Nanobody design against a DUF5666 domain-containing protein from an Acidobacteriota bacterium

Target sequence: MKLRWIVFLLAVLATLPAFAHGDKKHVIGTIEKISPESVTVKTEDGKSVDVKLAATTAYVTKDRKPAKFSDVAVGQRVVIHATSKGADLIADEVQYAPAGAGAKSGG

Starting nanobody, numbered sequentially along the chain: QVQLVESGGGLVQSGDSLRLSCTASGRTFSLGIMGWYRQAPGKRRELVADIETDGSPYYADSVKGRFTISRDNTKDTVYLQMNSLKPEDTAVYYCNAFDSVIFDNYWGKGTQVTVSS

Backbone model:
């Protein structure tokens, strides 16, 4: 009786491989460079962070309306939700504000 | 307009724990990602941790496993539980919140954390 096979069952049930906690990274800043393959963002800690763009990358405005890569430009404020793959950051979503987004007080 | 106010900083010994809190006030309905940055003397300000509105966290490698970020959206408050503190964690810790209306960040004035050996 009884405890040893129960412990074995519990160990099996403790593994839930269906959730991939990909390292999500929020890249917030101002676009310094952009190309069809990547975007460079000057972040709040003063670093320039390169994020790769994929065919699956979604583009939205700050109001979350659909947009295109061609709507995104240097100088815009941006929030990028990215997934880390090795040394690379791959953009899942690029949310941007139109030109003139720098009308905010820095505080 | 939004104001961020940090609390919980102080002087502690190596190995101690501290819990930082940051409460947002004002027009907070459009706040999204909240988090913590730190700046040590002579160093660039660096991201420590941030957290989405849904509770999804991100941590810098230097603090993974020691620090835990959480938020209470009913109180517009973000917390940083800092365990196993080291002298290299000594810095001013700044609360940060992204606001989707202005599409930019608000910053707190910072709270000093000092870890003596």
């Amino acid at each position: 009786m009884k405890l040893r096979w129960i412990v074995f069952l519990l160990a099996v049930l403790a593994t839930l491989p269906a959730f991939a906690h990909g390292d999500k990274k929020h890249v917030i800043g101002t676009i310094e460079k952009i190309s069809p393959e990547s975007v460079t963002v000057k972040t709040e800690d003063g670093k320039s962070v390169d994020v790769k763009l994929a065919a699956t990358t979604a583009y939205v405005t700050k109001d979350r309306k659909p947009a295109k890569f061609s709507d995104v430009a240097v100088g815009q404020r941006v929030v990028i939700h990215a997934t880390s793959k090795g040394a690379d950051l791959i953009a899942d979503e690029v949310q941007y504000a139109p030109a003139g987004a720098g009308a905010k007080s820095g505080g | 307009q939004v104001q961020l106010v940090e609390s919980g900083g102080g002087l502690v010994q190596s190995g101690d724990s501290l819990r930082l809190s940051c409460t947002a006030s004002g027009r907070t309905f459009s706040l999204g990602i909240m988090g913590w940055y730190r700046q040590a003397p002579g160093k660039r300000r660096e991201l420590v941790a941030d957290i989405e509105t849904d509770g999804s966290p991100y941590y810098a490698d230097s603090v993974k496993g020691r620090f835990t970020i959480s938020r209470d959206n009913t109180k517009d408050t973000v917390y940083l539980q800092m365990n196993s503190l080291k002298p290299e964690d000594t810095a001013v810790y700044y609360c940060n919140a992204f606001d989707s209306v202005i599409f930019d960040n608000y910053w707190g004035k910072g709270t000093q954390v000092t870890v003596s050996s």

All structures and effects described here came from comparing computed complexes, and none was measured.

Round 1 made the swap F103L in the binder's CDR3. F103 had packed against a broad patch of the target, made up of K62, R77, V78, V79, Q95, Y96 and A97. The swap was a large loss for predicted binding, and the starting design remained the parent. The variant could not be placed on the target with confidence. Leucine is hydrophobic but smaller than phenylalanine, and it probably could not replace the ring's wide, flat surface.

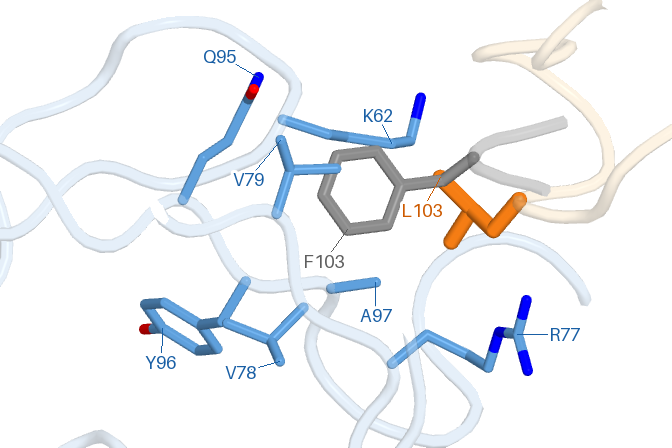
F103L is shown with target K62, R77, V78, V79, Q95, Y96 and A97, with the old side chain gray, the new one orange and target residues blue. The close-ups each come from a single predicted structure, whose polar contacts are dashed; the text follows the consensus of the predictions, so the two can differ.

Round 2 tried D104V, also in CDR3. D104 had formed a salt bridge with target R77 while lying near the like charge of target E44. Of the parent and the variant, the parent was the better predicted binder and was kept. No reliable pose emerged with valine. Removing the acid would have ended both the attraction and the repulsion, so the result suggested that the salt bridge was worth more than the nearby E44 cost.

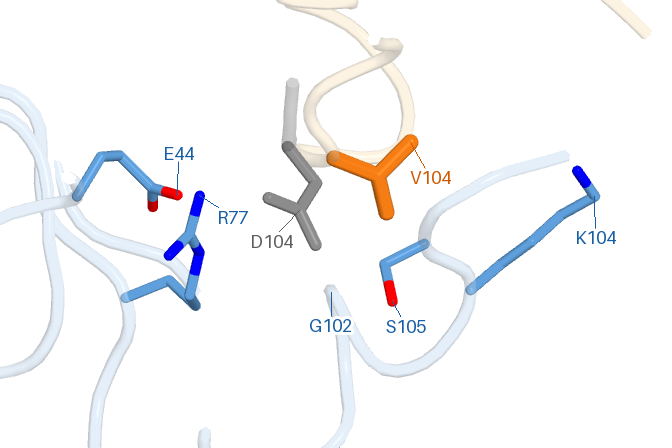
D104V is shown with target E44, R77, G102, K104 and S105.

Round 3 tested Y58W in CDR2, where the tyrosine had packed against target K25 and hydrogen bonded to it. Predicted binding improved with this swap, and the variant became the parent. W58 kept no consistent contact with the target in this model, so the contacts did not explain the gain. The tyrosine's hydrogen bond, at least, appeared to be dispensable.

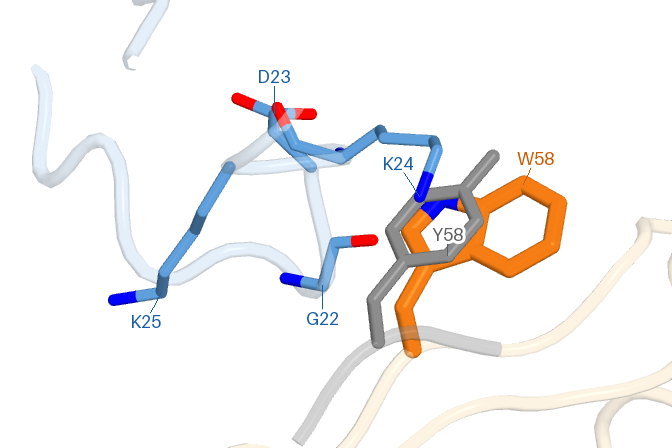
Y58W is shown with target G22, D23, K24 and K25.

Round 4 introduced S56D at a CDR2 position where serine had no regular contact with the target. The variant underperformed the parent in the prediction and was dropped. D56 only grazed target K24. An acid near a lysine can be favorable, but a charged group is costly to strip of water, and so faint a contact may have offered little in return.

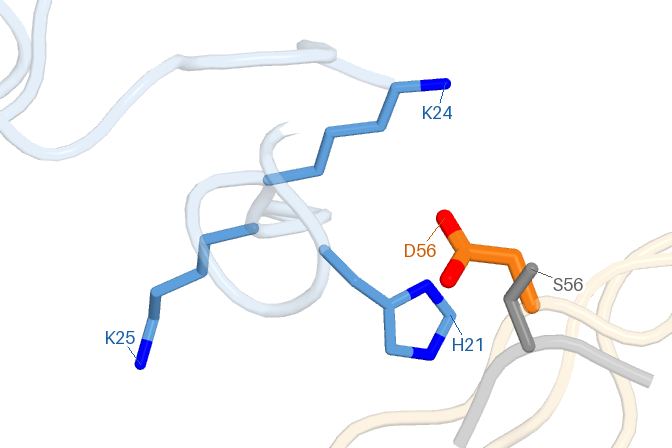
S56D is shown with target H21, K24 and K25.

Round 5 made V101E in CDR3, where the valine had lightly touched target K62. The variant was predicted to engage the target less strongly than the parent did, and it was set aside. E101 also just brushed K62, forming no salt bridge, while binder framework residue Y37 lost its packing against target D45. The added charge seemed to find no partner in this setting, and the binder may have shifted slightly.

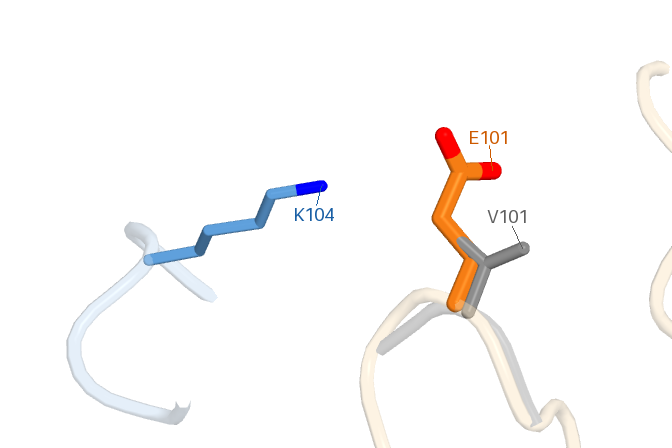
V101E is shown with target K104.

Round 6 tried F98L. This CDR3 phenylalanine had packed on I28 and V79, two hydrophobic residues in the target's strands. The swap counted as a loss for predicted binding, so the parent stayed. L98 made only glancing contact with the same pair, and binder L47 lost its backbone hydrogen bond to target D45. The smaller side chain probably left the patch partly uncovered and loosened the fit elsewhere.

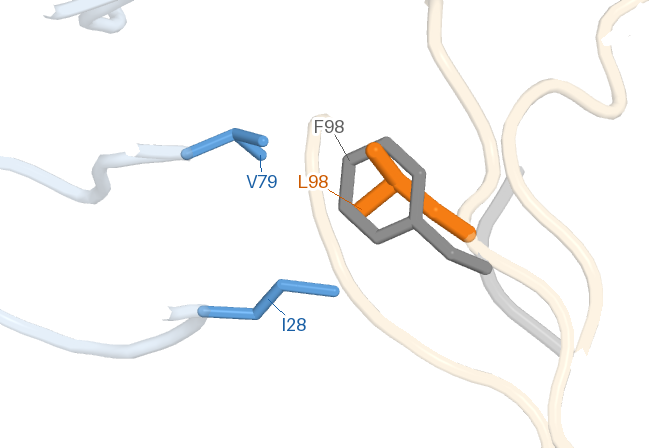
F98L is shown with target I28 and V79.

Round 7 combined F103D+D104Y. In the parent, F103 covered the target patch around V78, V79 and Y96, and D104 paired with target R77 close to target E44. Between the two designs, the parent was by far the better predicted binder and was retained. The variant had no dependable pose. It put a charge where a ring had packed and a ring where a salt bridge had formed. Either could have been damaging, and their shares could not be separated.

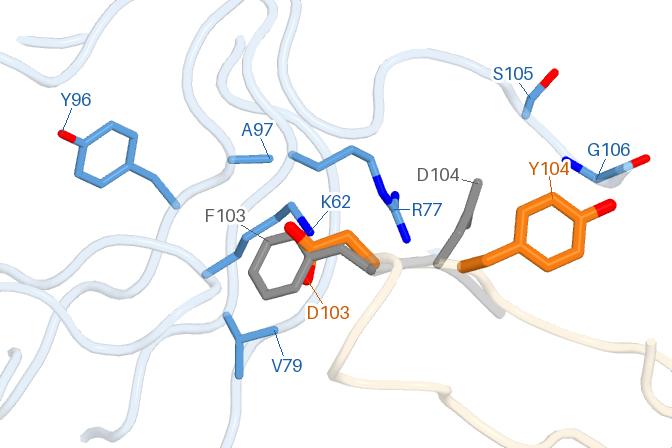
F103D+D104Y is laid onto the parent's pose, with target K62, R77, V79, Y96, A97, S105 and G106.

Round 8 tested I33H in CDR1, where the isoleucine was in marginal contact with target I28. Modelled binding suffered badly, and the swap was discarded. The prediction did not settle on a convincing complex. The old contact was too light to explain so large an effect, though a polar, flat histidine may have fitted poorly in a space suited to a branched hydrocarbon.

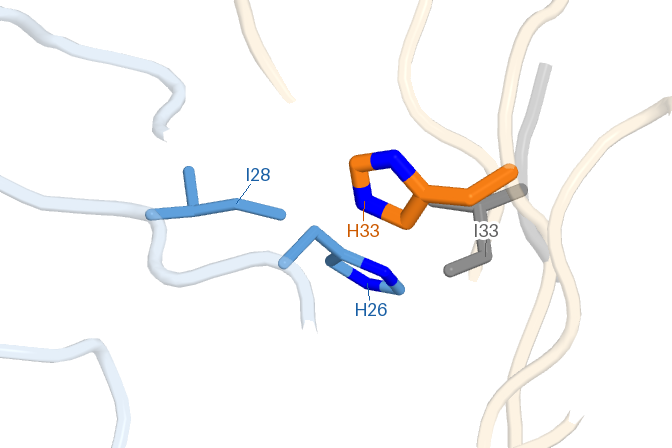
I33H is shown with target H26 and I28.

Round 9 paired W58Y+N105S, restoring the original CDR2 tyrosine and shortening a CDR3 side chain. W58 had no stable target contact, whereas N105 packed against target E44 and hydrogen bonded to target R77. The pair fell short of the parent in predicted binding and was not kept. Y58 packed on target K25, S105 hydrogen bonded to E44 without the link to R77, and binder L47 lost its backbone bond to target D45. Undoing the round 3 swap might have accounted for the decline, leaving the effect of N105S uncertain.

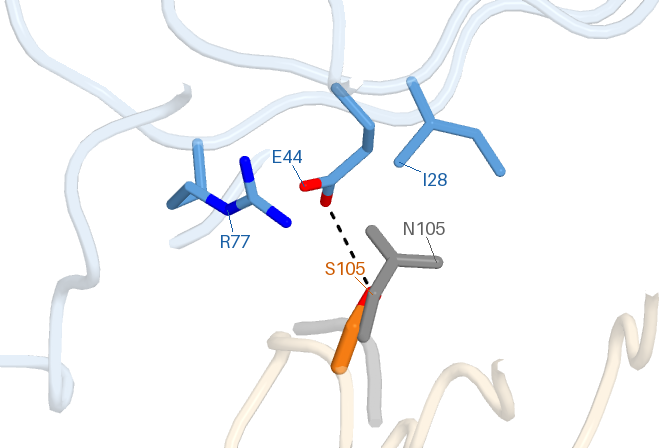
The N105S swap of this pair is shown with target I28, E44 and R77.

Round 10 returned to the binder ring that lay on target I28 and V79, this time with F98V. The variant was expected to engage the target far less strongly than the parent, which stayed in place. With valine there was no trustworthy pose. Phenylalanine, leucine and valine thus ranked in order of size, suggesting that position 98 needed reach and bulk as well as hydrophobicity.

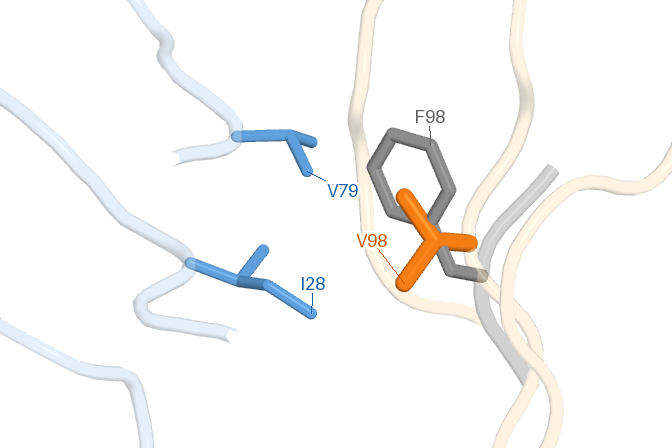
F98V is shown with target I28 and V79.

Round 11 made E52Y in CDR2. The glutamate had packed against target H26 and hydrogen bonded to it. This swap amounted to a large loss for predicted binding and was rejected. Y52 preserved both kinds of contact with H26, but binder framework residue R45 lost its hydrogen bond to the backbone of target E44. The bulky ring may have displaced the binder, or the missing negative charge may have mattered. The local contacts alone gave little warning.

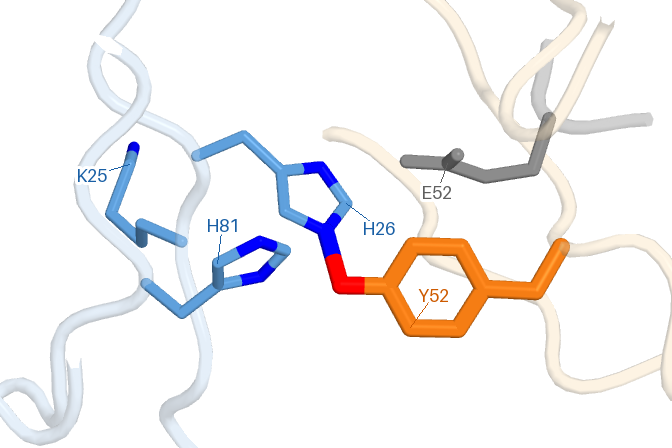
E52Y is shown with target K25, H26 and H81.

Round 12 tried D50A in CDR2. D50 showed no persistent target contact in the parent, although it had hydrogen bonded to target H26 in the starting design. Of the two, the parent was much the stronger predicted binder and carried on. The alanine variant could not be positioned reliably. The parent's contacts did not account for this, but the aspartate may have engaged H26 intermittently or helped organize neighboring binder side chains.

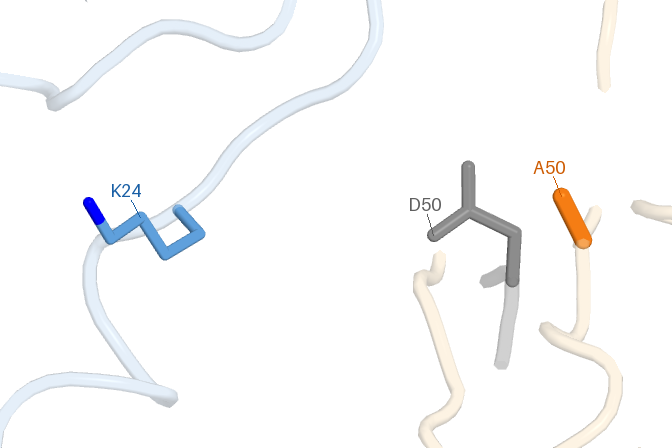
D50A is shown with target K24.

Round 13 tested F103M, replacing the binder ring that packed on target K62, R77 to V79 and Q95 to A97. Predicted binding suffered heavily, and the parent was unchanged. M103 reached all of those residues except A97 and added a backbone hydrogen bond to R77. Touching nearly the same residues was apparently not enough. Taken with the leucine result, this suggested that the patch preferred a rigid aromatic surface to an aliphatic or flexible chain.

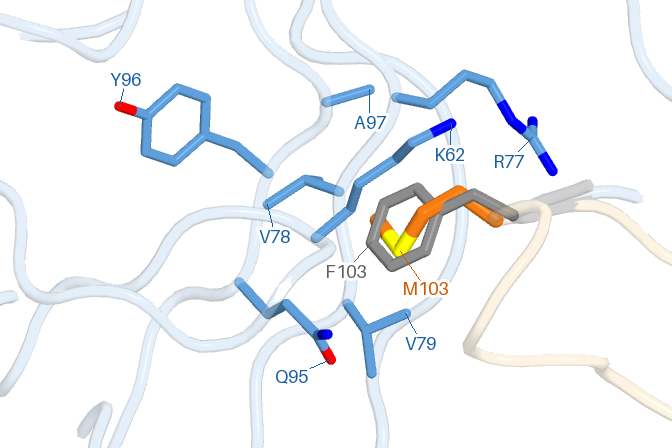
F103M is shown with target K62, R77, V78, V79, Q95, Y96 and A97.

Round 14 made E52D, shortening by one carbon the CDR2 acid that packed on and hydrogen bonded to target H26. The variant outperformed the parent in the prediction and replaced it, now carrying Y58W+E52D. D52 still packed on H26, while its hydrogen bond went to target H81. A shorter, less flexible acid probably sat more comfortably by these two histidines, which also fitted the poor showing of the large, neutral tyrosine.

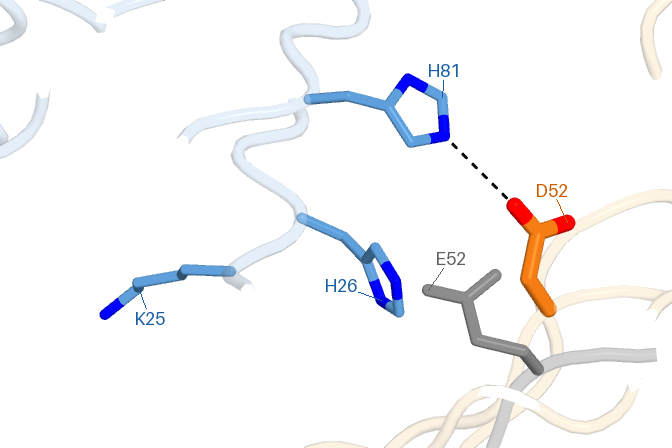
E52D is shown with target K25, H26 and H81.

Round 15 combined W58D in CDR2 with I102Y in CDR3. In this parent, W58 packed against target K25, and I102 had no lasting target contact. The variant was predicted to engage the target about as strongly as the parent, which was kept. D58 packed on target K25 and H26, formed a salt bridge with K25 and hydrogen bonded to the H26 backbone. Binder Y102 only skimmed target G102 and S105. This round alone could not show whether both swaps were neutral or one offset the other.

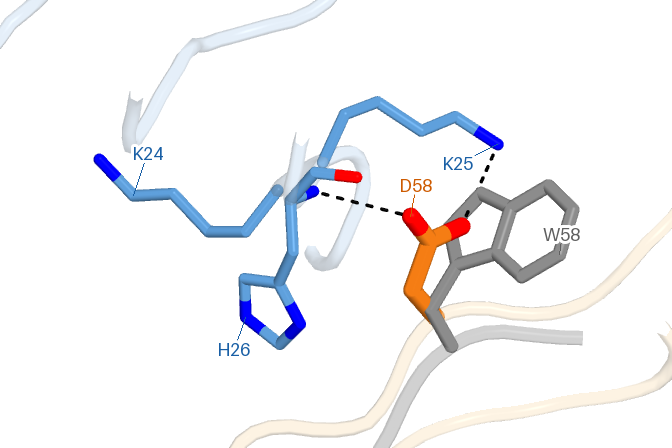
The W58D swap of this pair is shown with target K24, K25 and H26.

Round 16 tried W58D alone, again removing the tryptophan that lay against target K25. The swap made essentially no difference to predicted binding, and W58 stayed. D58 repeated its packing, salt bridge and hydrogen bond at target K25 and H26, while binder K64 came near the like charge of K25. That repulsion and the loss of the large ring may have balanced the new polar contacts. The matching outcomes also implied that I102Y had contributed little.

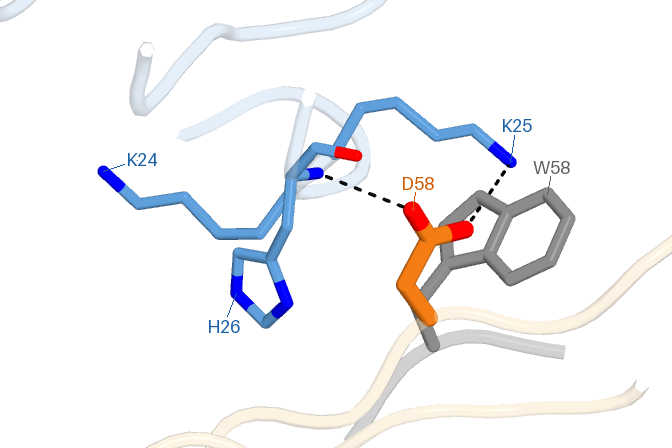
W58D is shown with target K24, K25 and H26.

Round 17 brought together S56D+V101E. In the parent, S56 lightly touched target H26, and V101 made a backbone hydrogen bond to target K62. Of the two designs, the variant was the better predicted binder, and it became the parent. D56 packed on target K24, and E101 kept the backbone bond to K62. Binder I33 gained packing on target H81, while binder D52 moved its hydrogen bond from H81 to H26.

Each swap had lowered predicted binding when tried alone, before E52D was present. The gain could therefore have depended on the pairing, on D52 or on both, and neither swap could be credited separately. Two more acids near target lysines may have helped the fit, although neither formed a salt bridge.

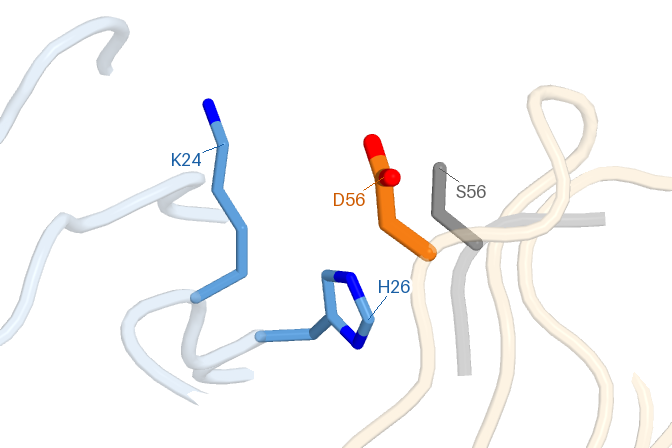
The S56D swap of this pair is shown with target K24 and H26.

The best design overall carried E52D+S56D+Y58W+V101E. Its predicted binding was far better than that of the starting nanobody, and its interface was modelled with confidence.

Final sequence: QVQLVESGGGLVQSGDSLRLSCTASGRTFSLGIMGWYRQAPGKRRELVADIDTDGDPWYADSVKGRFTISRDNTKDTVYLQMNSLKPEDTAVYYCNAFDSEIFDNYWGKGTQVTVSS

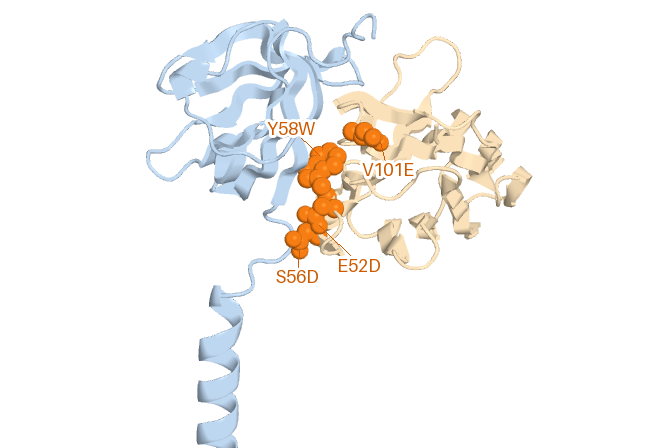
The whole final complex is shown with the target pale blue, the binder pale orange and the side chains that differ from the start as orange spheres.

The predictions favored a binder with two aromatic anchors in CDR3: F103 on the target patch around R77, V78, V79 and Y96, and F98 on target I28 and V79. Every replacement tried at either position did worse, including hydrophobic ones. Beside them, the acid at binder 104 appeared worth keeping for its salt bridge to target R77, despite the nearby E44. Binder Y37, L47, N105 and W107 met the target's E44 and D45 loop, and several poorer variants lost a contact with that loop.

Around target H26, the predictions favored short acids at binder 50 and 52, together with I33, which finally packed on H26, I28 and H81. Position 58, facing target K25, was more tolerant, with tryptophan preferred to tyrosine and aspartate about equal to tryptophan. Acids at 56 and 101, near target K24 and K62, were favored only as a pair in a design containing D52. The changes to avoid were replacing either phenylalanine, removing the acid at 50 or 104, and placing histidine at 33 or tyrosine at 52.